# Mutating a nanobody against a bacterial phosphotyrosine protein phosphatase I domain-containing protein

The target was a bacterial phosphotyrosine protein phosphatase I domain-containing protein.

Target sequence: MNLLFICSQNKRRSLTAEKIFNGYNGHRAYSAGTESNSRIKVTPGLLKQADIIFCMEKKHVRRIREKYPDIVDGKKLICLNIHDDYEFMDRELQELLESYVYEYIS

Starting nanobody, numbered sequentially along the chain: QWQLVESGGGLVQAGGSLRLSCTASGFTYPISVEAWYRQTAGNEREWVAFINSKGYTRYAKSVKGRFTISRDNAKNTVYLQMNSLKPEDTAVYYCATFTEDEDGDIDEHWGQGTPVTVSS

The predicted pose of the binder on its target:
């Protein structure tokens, strides 16, 4: 499956998720941010290719539904409720991501 | 300006061991994470192991218990000790370094790759 991880700036949470889940059980992982200064910004193309969209917070869910309602309306969309409290590849962040994401991709 | 120099690959029989090395130099920004990836023909690079700046290590399920990542800060070198090698470990192994600039941006840096062949 194609897994898309979304946070605000794509520097910590969503990038960590991409790095640890890409290639897991044959899945492909991608990441993007909702903000203009993001490492990689969310695009219609990224949303369209995703089989599952994982958002770190409810504000990210609202932002993509508002901006891309026609694309997102048919997509499986999961909110992880992981706040911006972690560095890139932080141990606790990885453990949270695994505990929340694993059941959807096993 | 920056360099990642990989070494230690080669041909080994199944059950054998190899130690890969990756020496970093010339980086302007601090290194936050160092990792090993591997790639077989026609596939994407697969994560193998990482070590973060606090020394936390993590391994892919397929190598856990057989491979060990470690770092020698005095030499700016990261190692991958690969034990109990299997033919399915055959791949090109890449050293990867993730730096964080003053704006918090994470940049990826990749070595040229070192081939490892495990014969049955």
């Amino acid at each position: 499956m194609n897994l898309l991880f979304i946070c605000s700036q794509n520097k910590r949470r969503s990038l960590t998720a991409e790095k640890i889940f890409n290639g897991y059980n044959g899945h492909r992982a991608y990441s993007a941010g909702t903000e203009s200064n993001s490492r990689i910004k969310v695009t219609p193309g990224l949303l369209k290719q995703a089989d599952i969209i994982f958002c770190m917070e409810k504000k990210h869910v609202r932002r993509i539904r508002e901006k891309y309602p026609d694309i997102v309306d048919g997509k499986k969309l999961i909110c992880l409720n992981i706040h911006d409290d972690y560095e890139f590849m932080d141990r606790e962040l990885q453990e949270l991501l695994e505990s929340y994401v694993y059941e959807y991709i096993s | 300006q920056w360099q990642l120099v990989e070494s230690g690959g080669g041909l080994v029989q199944a059950g054998g061991s190899l130690r890969l090395s990756c020496t970093a130099s010339g980086f302007t920004y601090p290194i936050s994470v160092e990792a090993w990836y591997r790639q077989t023909a026609g596939n994407e690079r697969e994560w193998v192991a990482f070590i973060n700046s606090k020394g936390y290590t993590r391994y892919a399920k397929s190598v856990k218990g057989r491979f060990t990542i470690s770092r020698d800060n005095a030499k700016n070198t990261v190692y991958l000790q690969m034990n109990s090698l299997k033919p399915e470990d055959t791949a090109v192994y890449y050293c990867a370094t993730f730096t964080e600039d003053e704006d918090g941006d994470i940049d990826e840096h990749w070595g040229q790759g070192t081939p490892v062949t495990v014969s049955s």

Every structure described here, and every gain, loss or lack of change in binding, was computed rather than measured.

## Variant 1: p.Tyr56Glu/p.Phe98Glu/p.Gly104Gln

With p.Tyr56Glu/p.Phe98Glu/p.Gly104Gln, predicted binding was much weaker than for the starting design. In that design, Tyr56 in the binder's second complementarity-determining region (CDR2) had rested against target Arg91. In CDR3, Phe98 had lain against target Lys19 and Phe88, and the Gly104 backbone had hydrogen-bonded to target Arg12.

The variant could not be placed reliably on the target, so its contacts were unknown. Exchanging two aromatic rings for carboxylates probably removed useful nonpolar packing, but the three effects could not be separated. The starting design was retained.

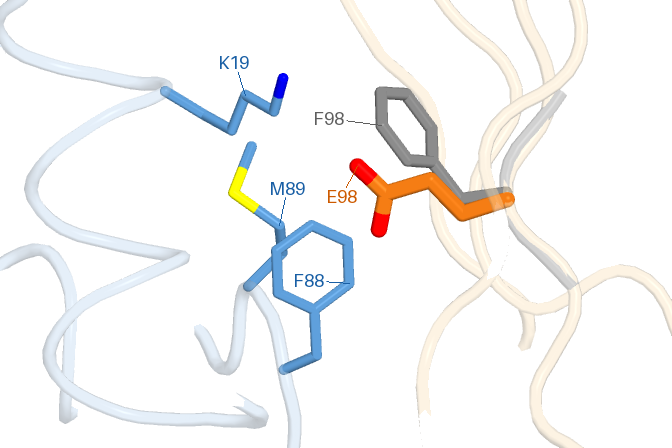
Binder p.Phe98Glu, laid onto the earlier design's pose, with the old side chain in gray, the new one in orange and target Lys19, Phe88 and Met89 in blue. Dashes in these pictures mark polar contacts in a single prediction; some don't hold up in repeat predictions, and the text doesn't count them.

## Variant 2: p.Ile106Leu

The CDR3 mutation p.Ile106Leu reduced predicted binding. Binder Ile106 had nestled against target Leu15 and Phe88, whereas the leucine variant had no dependable binding orientation. The two residues are equal in size and similarly hydrophobic, but isoleucine branches closer to the backbone. The result therefore suggested that this patch was sensitive to shape, and isoleucine stayed.

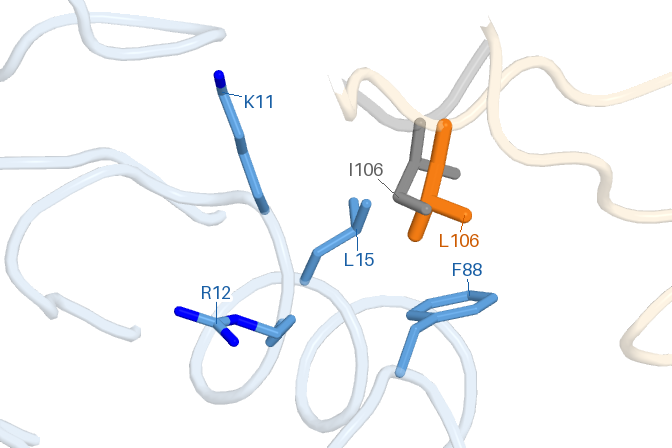
Binder p.Ile106Leu with target Lys11, Arg12, Leu15 and Phe88.

## Variant 3: p.Phe98Lys

Predicted affinity fell sharply with p.Phe98Lys in CDR3. The binder's phenyl ring had contacted target Lys19 and Phe88, and no convincing complex emerged without it. Lysine lacks a flat aromatic face and would have brought a positive charge close to target Lys19, either of which could have been costly. This single mutation showed that position 98 mattered in its own right, and it was discarded.

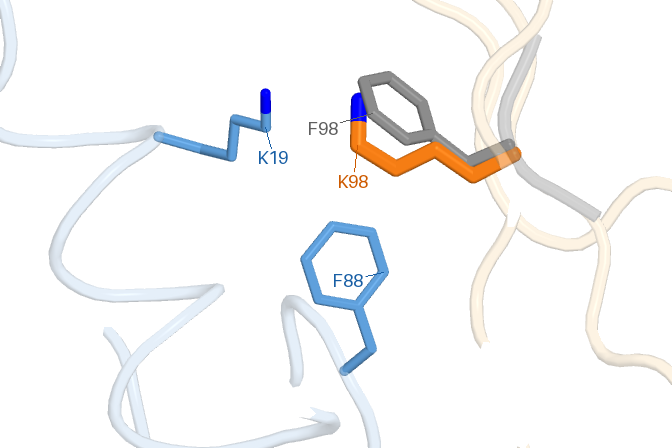
Binder p.Phe98Lys, laid onto the earlier design's pose, beside target Lys19 and Phe88.

## Variant 4: p.Val33Trp/p.Phe50Ile/p.Phe98Leu

The combination p.Val33Trp/p.Phe50Ile/p.Phe98Leu was expected to reduce affinity greatly. Binder Val33 in CDR1 had touched target Phe88 and Met89, Phe50 in CDR2 had met target Gln94, and Phe98 had spanned target Lys19 and Phe88.

All three replacements were hydrophobic, yet the variant's position on the target became uncertain. Tryptophan may have crowded the site, or the smaller aliphatic residues may have left gaps where the rings had been. None was carried forward.

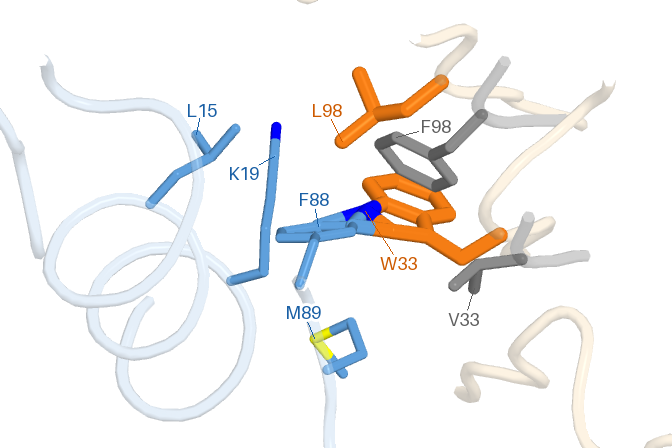
Binder p.Val33Trp/p.Phe98Leu with target Leu15, Lys19, Phe88 and Met89.

## Variant 5: p.Gly104Tyr

Introducing p.Gly104Tyr into CDR3 made predicted binding far weaker. Binder Gly104 had formed a backbone hydrogen bond to target Arg12, but the new complex was too uncertain for contacts to be assigned. Glycine permits backbone angles that other residues adopt poorly, so tyrosine may have distorted the loop or simply lacked room. Glycine was kept.

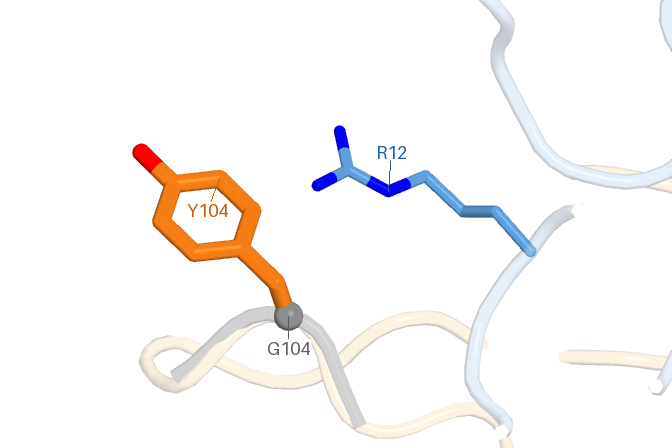
Binder p.Gly104Tyr beside target Arg12.

## Variant 6: p.Asp103Glu

After p.Asp103Glu in CDR3, predicted binding was essentially unchanged. The backbone of binder Asp103 had hydrogen-bonded to target Lys11, which Glu103 only grazed. That bond may have contributed little, or preserving the negative charge may have been sufficient. The starting design remained the best design so far.

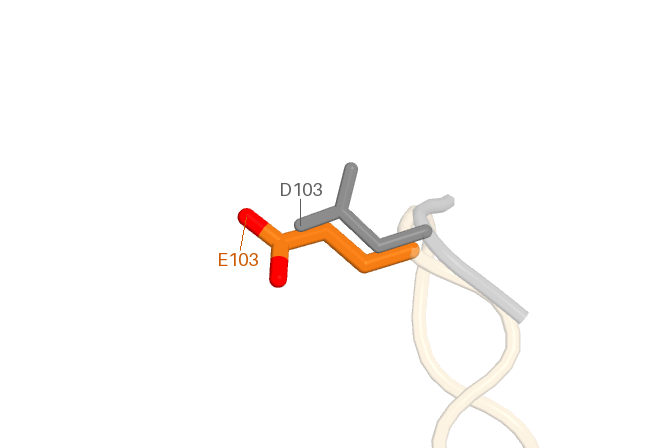
Binder p.Asp103Glu, with no target residue near enough to be drawn.

## Variant 7: p.Tyr56Ser

Predicted affinity rose with p.Tyr56Ser in CDR2. Binder Tyr56 had leaned on target Arg91, while the small serine made only marginal contact. Binder Arg58 now lay against target Arg91, although this brought two positive charges together.

The contacts did not readily explain the gain, though removing the ring may have let neighboring residues settle more comfortably. This variant became the best design so far.

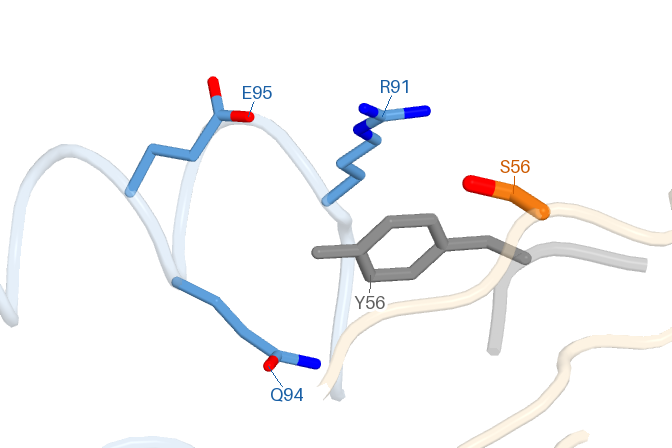
Binder p.Tyr56Ser with target Arg91, Gln94 and Glu95.

## Variant 8: p.Gly104Tyr/p.Asp105Thr/p.Ile106Trp

Adding p.Gly104Tyr/p.Asp105Thr/p.Ile106Trp to the Ser56 design greatly reduced predicted binding. This stretch of CDR3 had supplied a backbone hydrogen bond to target Arg12, a salt bridge from Asp105 to target Lys11, and packing against target Leu15 and Phe88.

No reliable bound arrangement was found. Tyrosine at binder position 104 had already been damaging alone, so any further cost of losing the acid or enlarging residue 106 could not be judged. All three mutations were dropped.

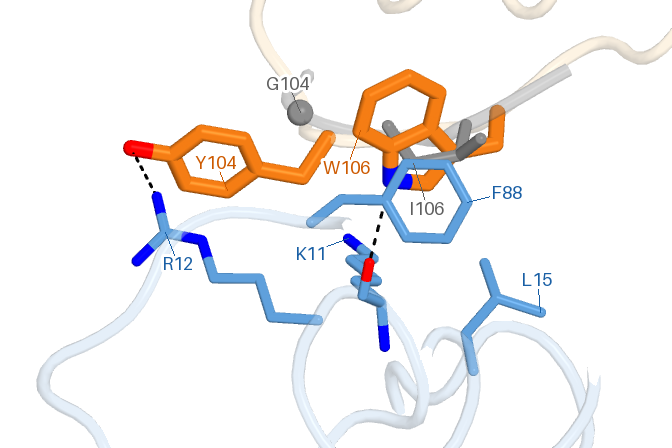
Binder p.Gly104Tyr/p.Ile106Trp with target Lys11, Arg12, Leu15 and Phe88.

## Variant 9: p.Ser32Tyr/p.Arg58Asn/p.Glu100Lys

The combination p.Ser32Tyr/p.Arg58Asn/p.Glu100Lys was expected to enhance affinity. In CDR1, Ser32 had scarcely reached target Phe88, whereas Tyr32 packed against it. In CDR2, Asn58 kept contact with target Arg91 and a hydrogen bond to target Gln94. It gave up arginine's salt bridges to target Glu95 and Glu98, but also removed the like charge beside Arg91.

In CDR3, Glu100 had paired with target Arg12 while lying near the similarly charged target Glu87. Lys100 formed a salt bridge with Glu87 instead. Elsewhere, binder Trp47 gained contact with target Gln94, and binder Gly104 lost its bond to target Arg12.

Added aromatic packing and relief of charge repulsion were plausible causes, although no mutation could be credited individually. All three were carried forward.

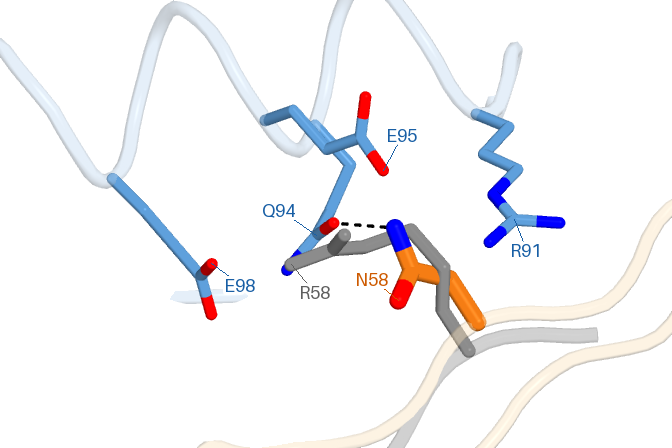
Binder p.Arg58Asn with target Arg91, Gln94, Glu95 and Glu98.

## Variant 10: p.Ile106Met

With p.Ile106Met, predicted affinity fell far below that of the best design so far. Methionine still contacted target Leu15 and Phe88, while Glu44 in the binder's framework lost a hydrogen bond to target Asn22. These changes hardly accounted for so large an effect. A flexible, unbranched chain may have fitted the patch less snugly than isoleucine, which was retained.

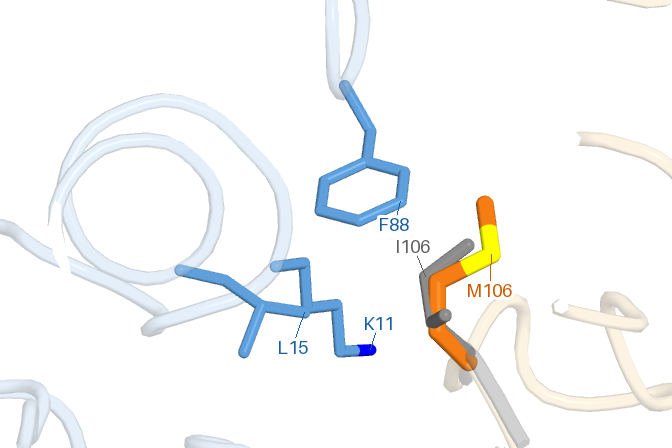
Binder p.Ile106Met with target Lys11, Leu15 and Phe88.

## Variant 11: p.Val33Asn

The CDR1 mutation p.Val33Asn left predicted binding much weaker. Valine had sat against target Phe88 and Met89, but asparagine merely brushed Phe88. Binder Tyr32, Glu44 and Phe50 also lost their respective contacts with target Phe88, Gly23 and Gln94. A polar amide probably suited this nonpolar surface poorly and loosened the wider interface. The mutation was not kept.

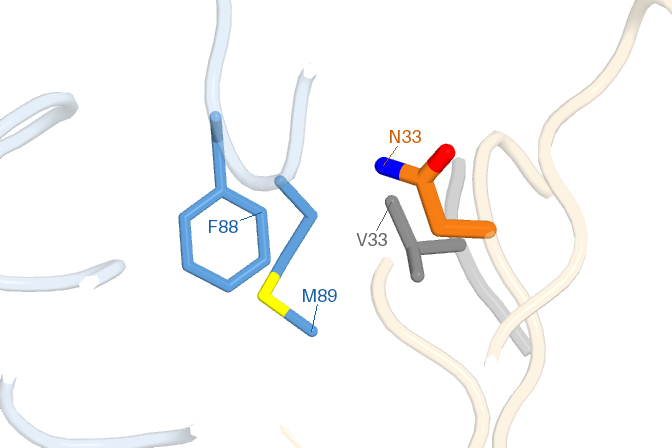
Binder p.Val33Asn beside target Phe88 and Met89.

## Variant 12: p.Asn52Glu/p.Asn58Ser/p.Phe98Leu

Predicted binding was greatly reduced by p.Asn52Glu/p.Asn58Ser/p.Phe98Leu. In CDR2, Asn52 had hydrogen-bonded to the backbone of target Met89, and Asn58 had engaged target Arg91 and Gln94. Binder Phe98 had covered target Lys19 and Phe88.

The variant yielded no trustworthy complex. Loss of the Phe98 ring was again a possible cause, but leucine was never tested there alone, and the CDR2 changes could have contributed. The set was rejected.

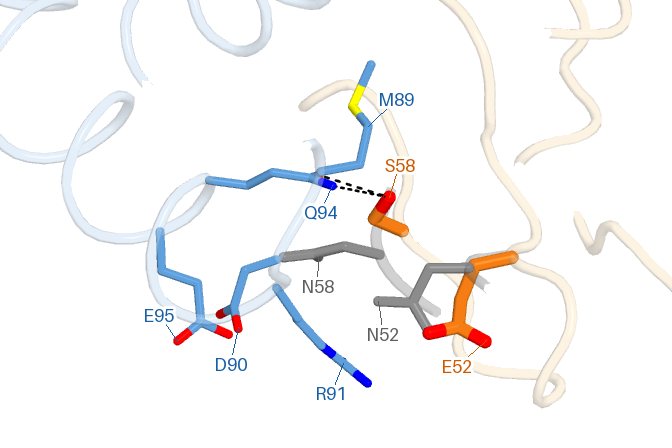
Binder p.Asn52Glu/p.Asn58Ser with target Met89, Asp90, Arg91, Gln94 and Glu95.

## Variant 13: p.Ile106Ala

Shortening a CDR3 side chain with p.Ile106Ala caused a steep fall in predicted affinity. Alanine still touched target Phe88 but no longer reached target Leu15. Binder Val33 lost its packing with target Phe88, as did binder Asn58 with target Arg91 and Gln94.

New contacts from binder Phe50 to target Arg91 and from binder Asp105 to target Lys11 apparently did not compensate. Together with leucine and methionine, alanine suggested that both volume and branching mattered here. Isoleucine stayed.

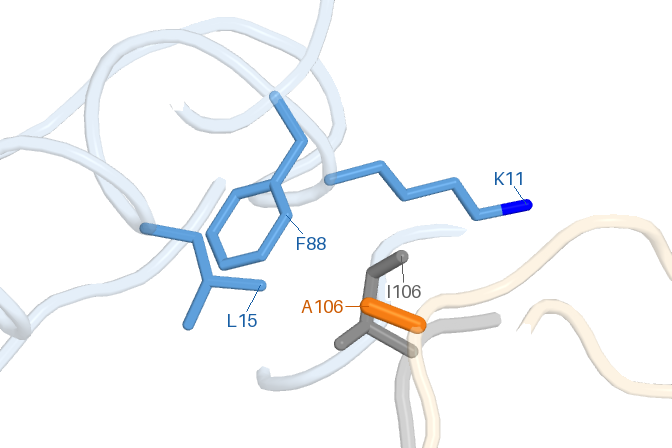
Binder p.Ile106Ala with target Lys11, Leu15 and Phe88.

## Variant 14: p.Asn52Phe

In CDR2, p.Asn52Phe was expected to reduce affinity. Phenylalanine lay against target Met89 but could not reproduce asparagine's hydrogen bond to its backbone. Binder Tyr32, Phe50 and Thr57 gained interactions with target Phe88, Ile20 and Arg91, respectively. Meanwhile, binder Val33 lost its packing with target Phe88, and binder Glu44 lost interactions with target Asn22 and Gly23.

The new contacts seemed to be worth less than the hydrogen bond and packing they replaced. Asparagine was retained.

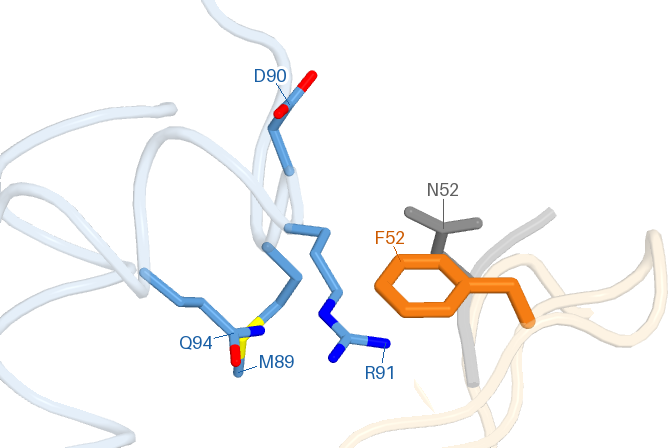
Binder p.Asn52Phe with target Met89, Asp90, Arg91 and Gln94.

## Variant 15: p.Asn58Gly

Predicted binding was improved by p.Asn58Gly in CDR2. Asparagine had contacted target Arg91 and hydrogen-bonded to target Gln94, whereas glycine only skimmed Gln94. Binder Phe50 gained contact with target Asp90, and binder Glu44 no longer rested on target Asn22 and Gly23.

The contacts alone did not explain the improvement. Extra room or backbone freedom may have allowed CDR2 to sit better against the target helix. This variant became the best design so far.

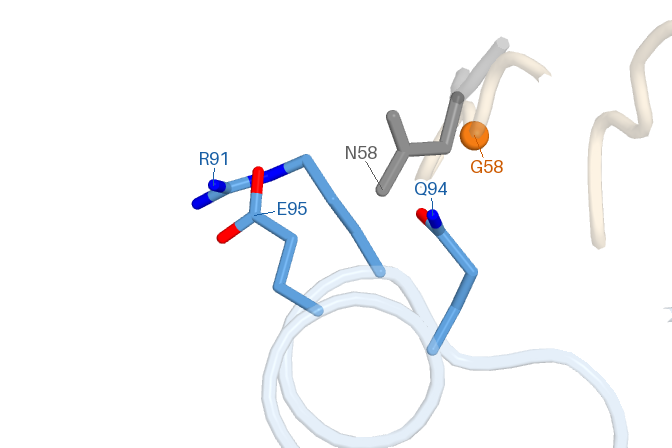
Binder p.Asn58Gly with target Arg91, Gln94 and Glu95.

## Variant 16: p.Phe98Ser/p.Asp105Asn/p.Glu108Ser

With p.Phe98Ser/p.Asp105Asn/p.Glu108Ser in CDR3, predicted binding was far weaker. The mutations removed the ring that had met target Lys19 and Phe88, along with the charges that had paired binder Asp105 with target Lys11 and binder Glu108 with target Lys19.

The resulting binding mode was uncertain. Lost packing and lost attraction could both have contributed, and none of the mutations was adopted.

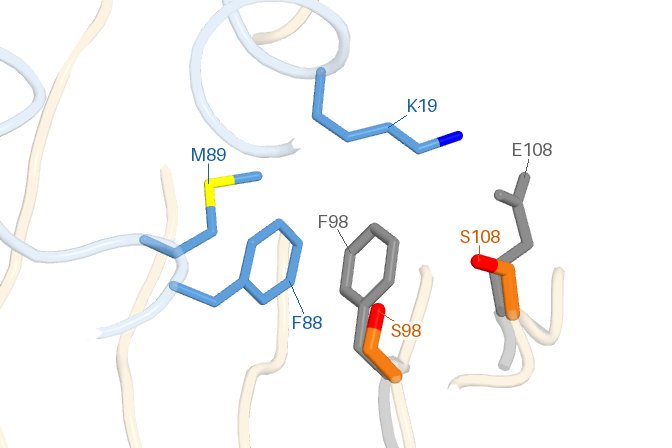
Binder p.Phe98Ser/p.Glu108Ser, laid onto the earlier design's pose, with target Lys19, Phe88 and Met89.

## What the predictions favored

The best design overall was variant 15, which differed from the start by p.Ser32Tyr/p.Tyr56Ser/p.Arg58Gly/p.Glu100Lys. Its predicted binding was much stronger than that of the starting nanobody, and its interface was modelled with confidence.

Final sequence: QWQLVESGGGLVQAGGSLRLSCTASGFTYPIYVEAWYRQTAGNEREWVAFINSKGSTGYAKSVKGRFTISRDNAKNTVYLQMNSLKPEDTAVYYCATFTKDEDGDIDEHWGQGTPVTVSS

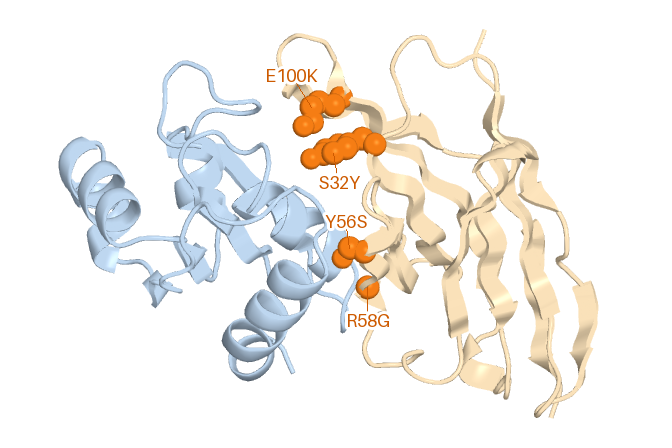
The whole final complex, with the target in pale blue, the binder in pale orange and the side chains that differ from the start as orange spheres.

The predictions favored a closely fitted hydrophobic group around target Phe88: a compact valine at binder position 33, an aromatic phenylalanine at 98 and a β-branched isoleucine at 106. These also reached target Met89, Lys19 and Leu15, respectively. Binder Tyr32, against target Phe88 and hydrogen-bonded to target Glu87, was favored as part of a combination. So was Lys100, although its salt bridge was not among the final contacts.

In CDR2, the predictions preferred small residues at 56 and 58, facing target Arg91 and Gln94, and an asparagine at 52 that could bond to the backbone of target Met89. Binder Trp47 and Phe50 added aromatic packing at target Gln94. Salt bridges joined binder Asp105, Glu108 and Lys64 to target Lys11, Lys19 and Glu95, respectively, though none was tested in isolation.

The changes to avoid, according to the predictions, were removing the binder's ring at 98, placing a polar amide at 33, putting a bulky aromatic residue at 52 or in place of Gly104, and exchanging Ile106 even for a similar hydrophobic residue.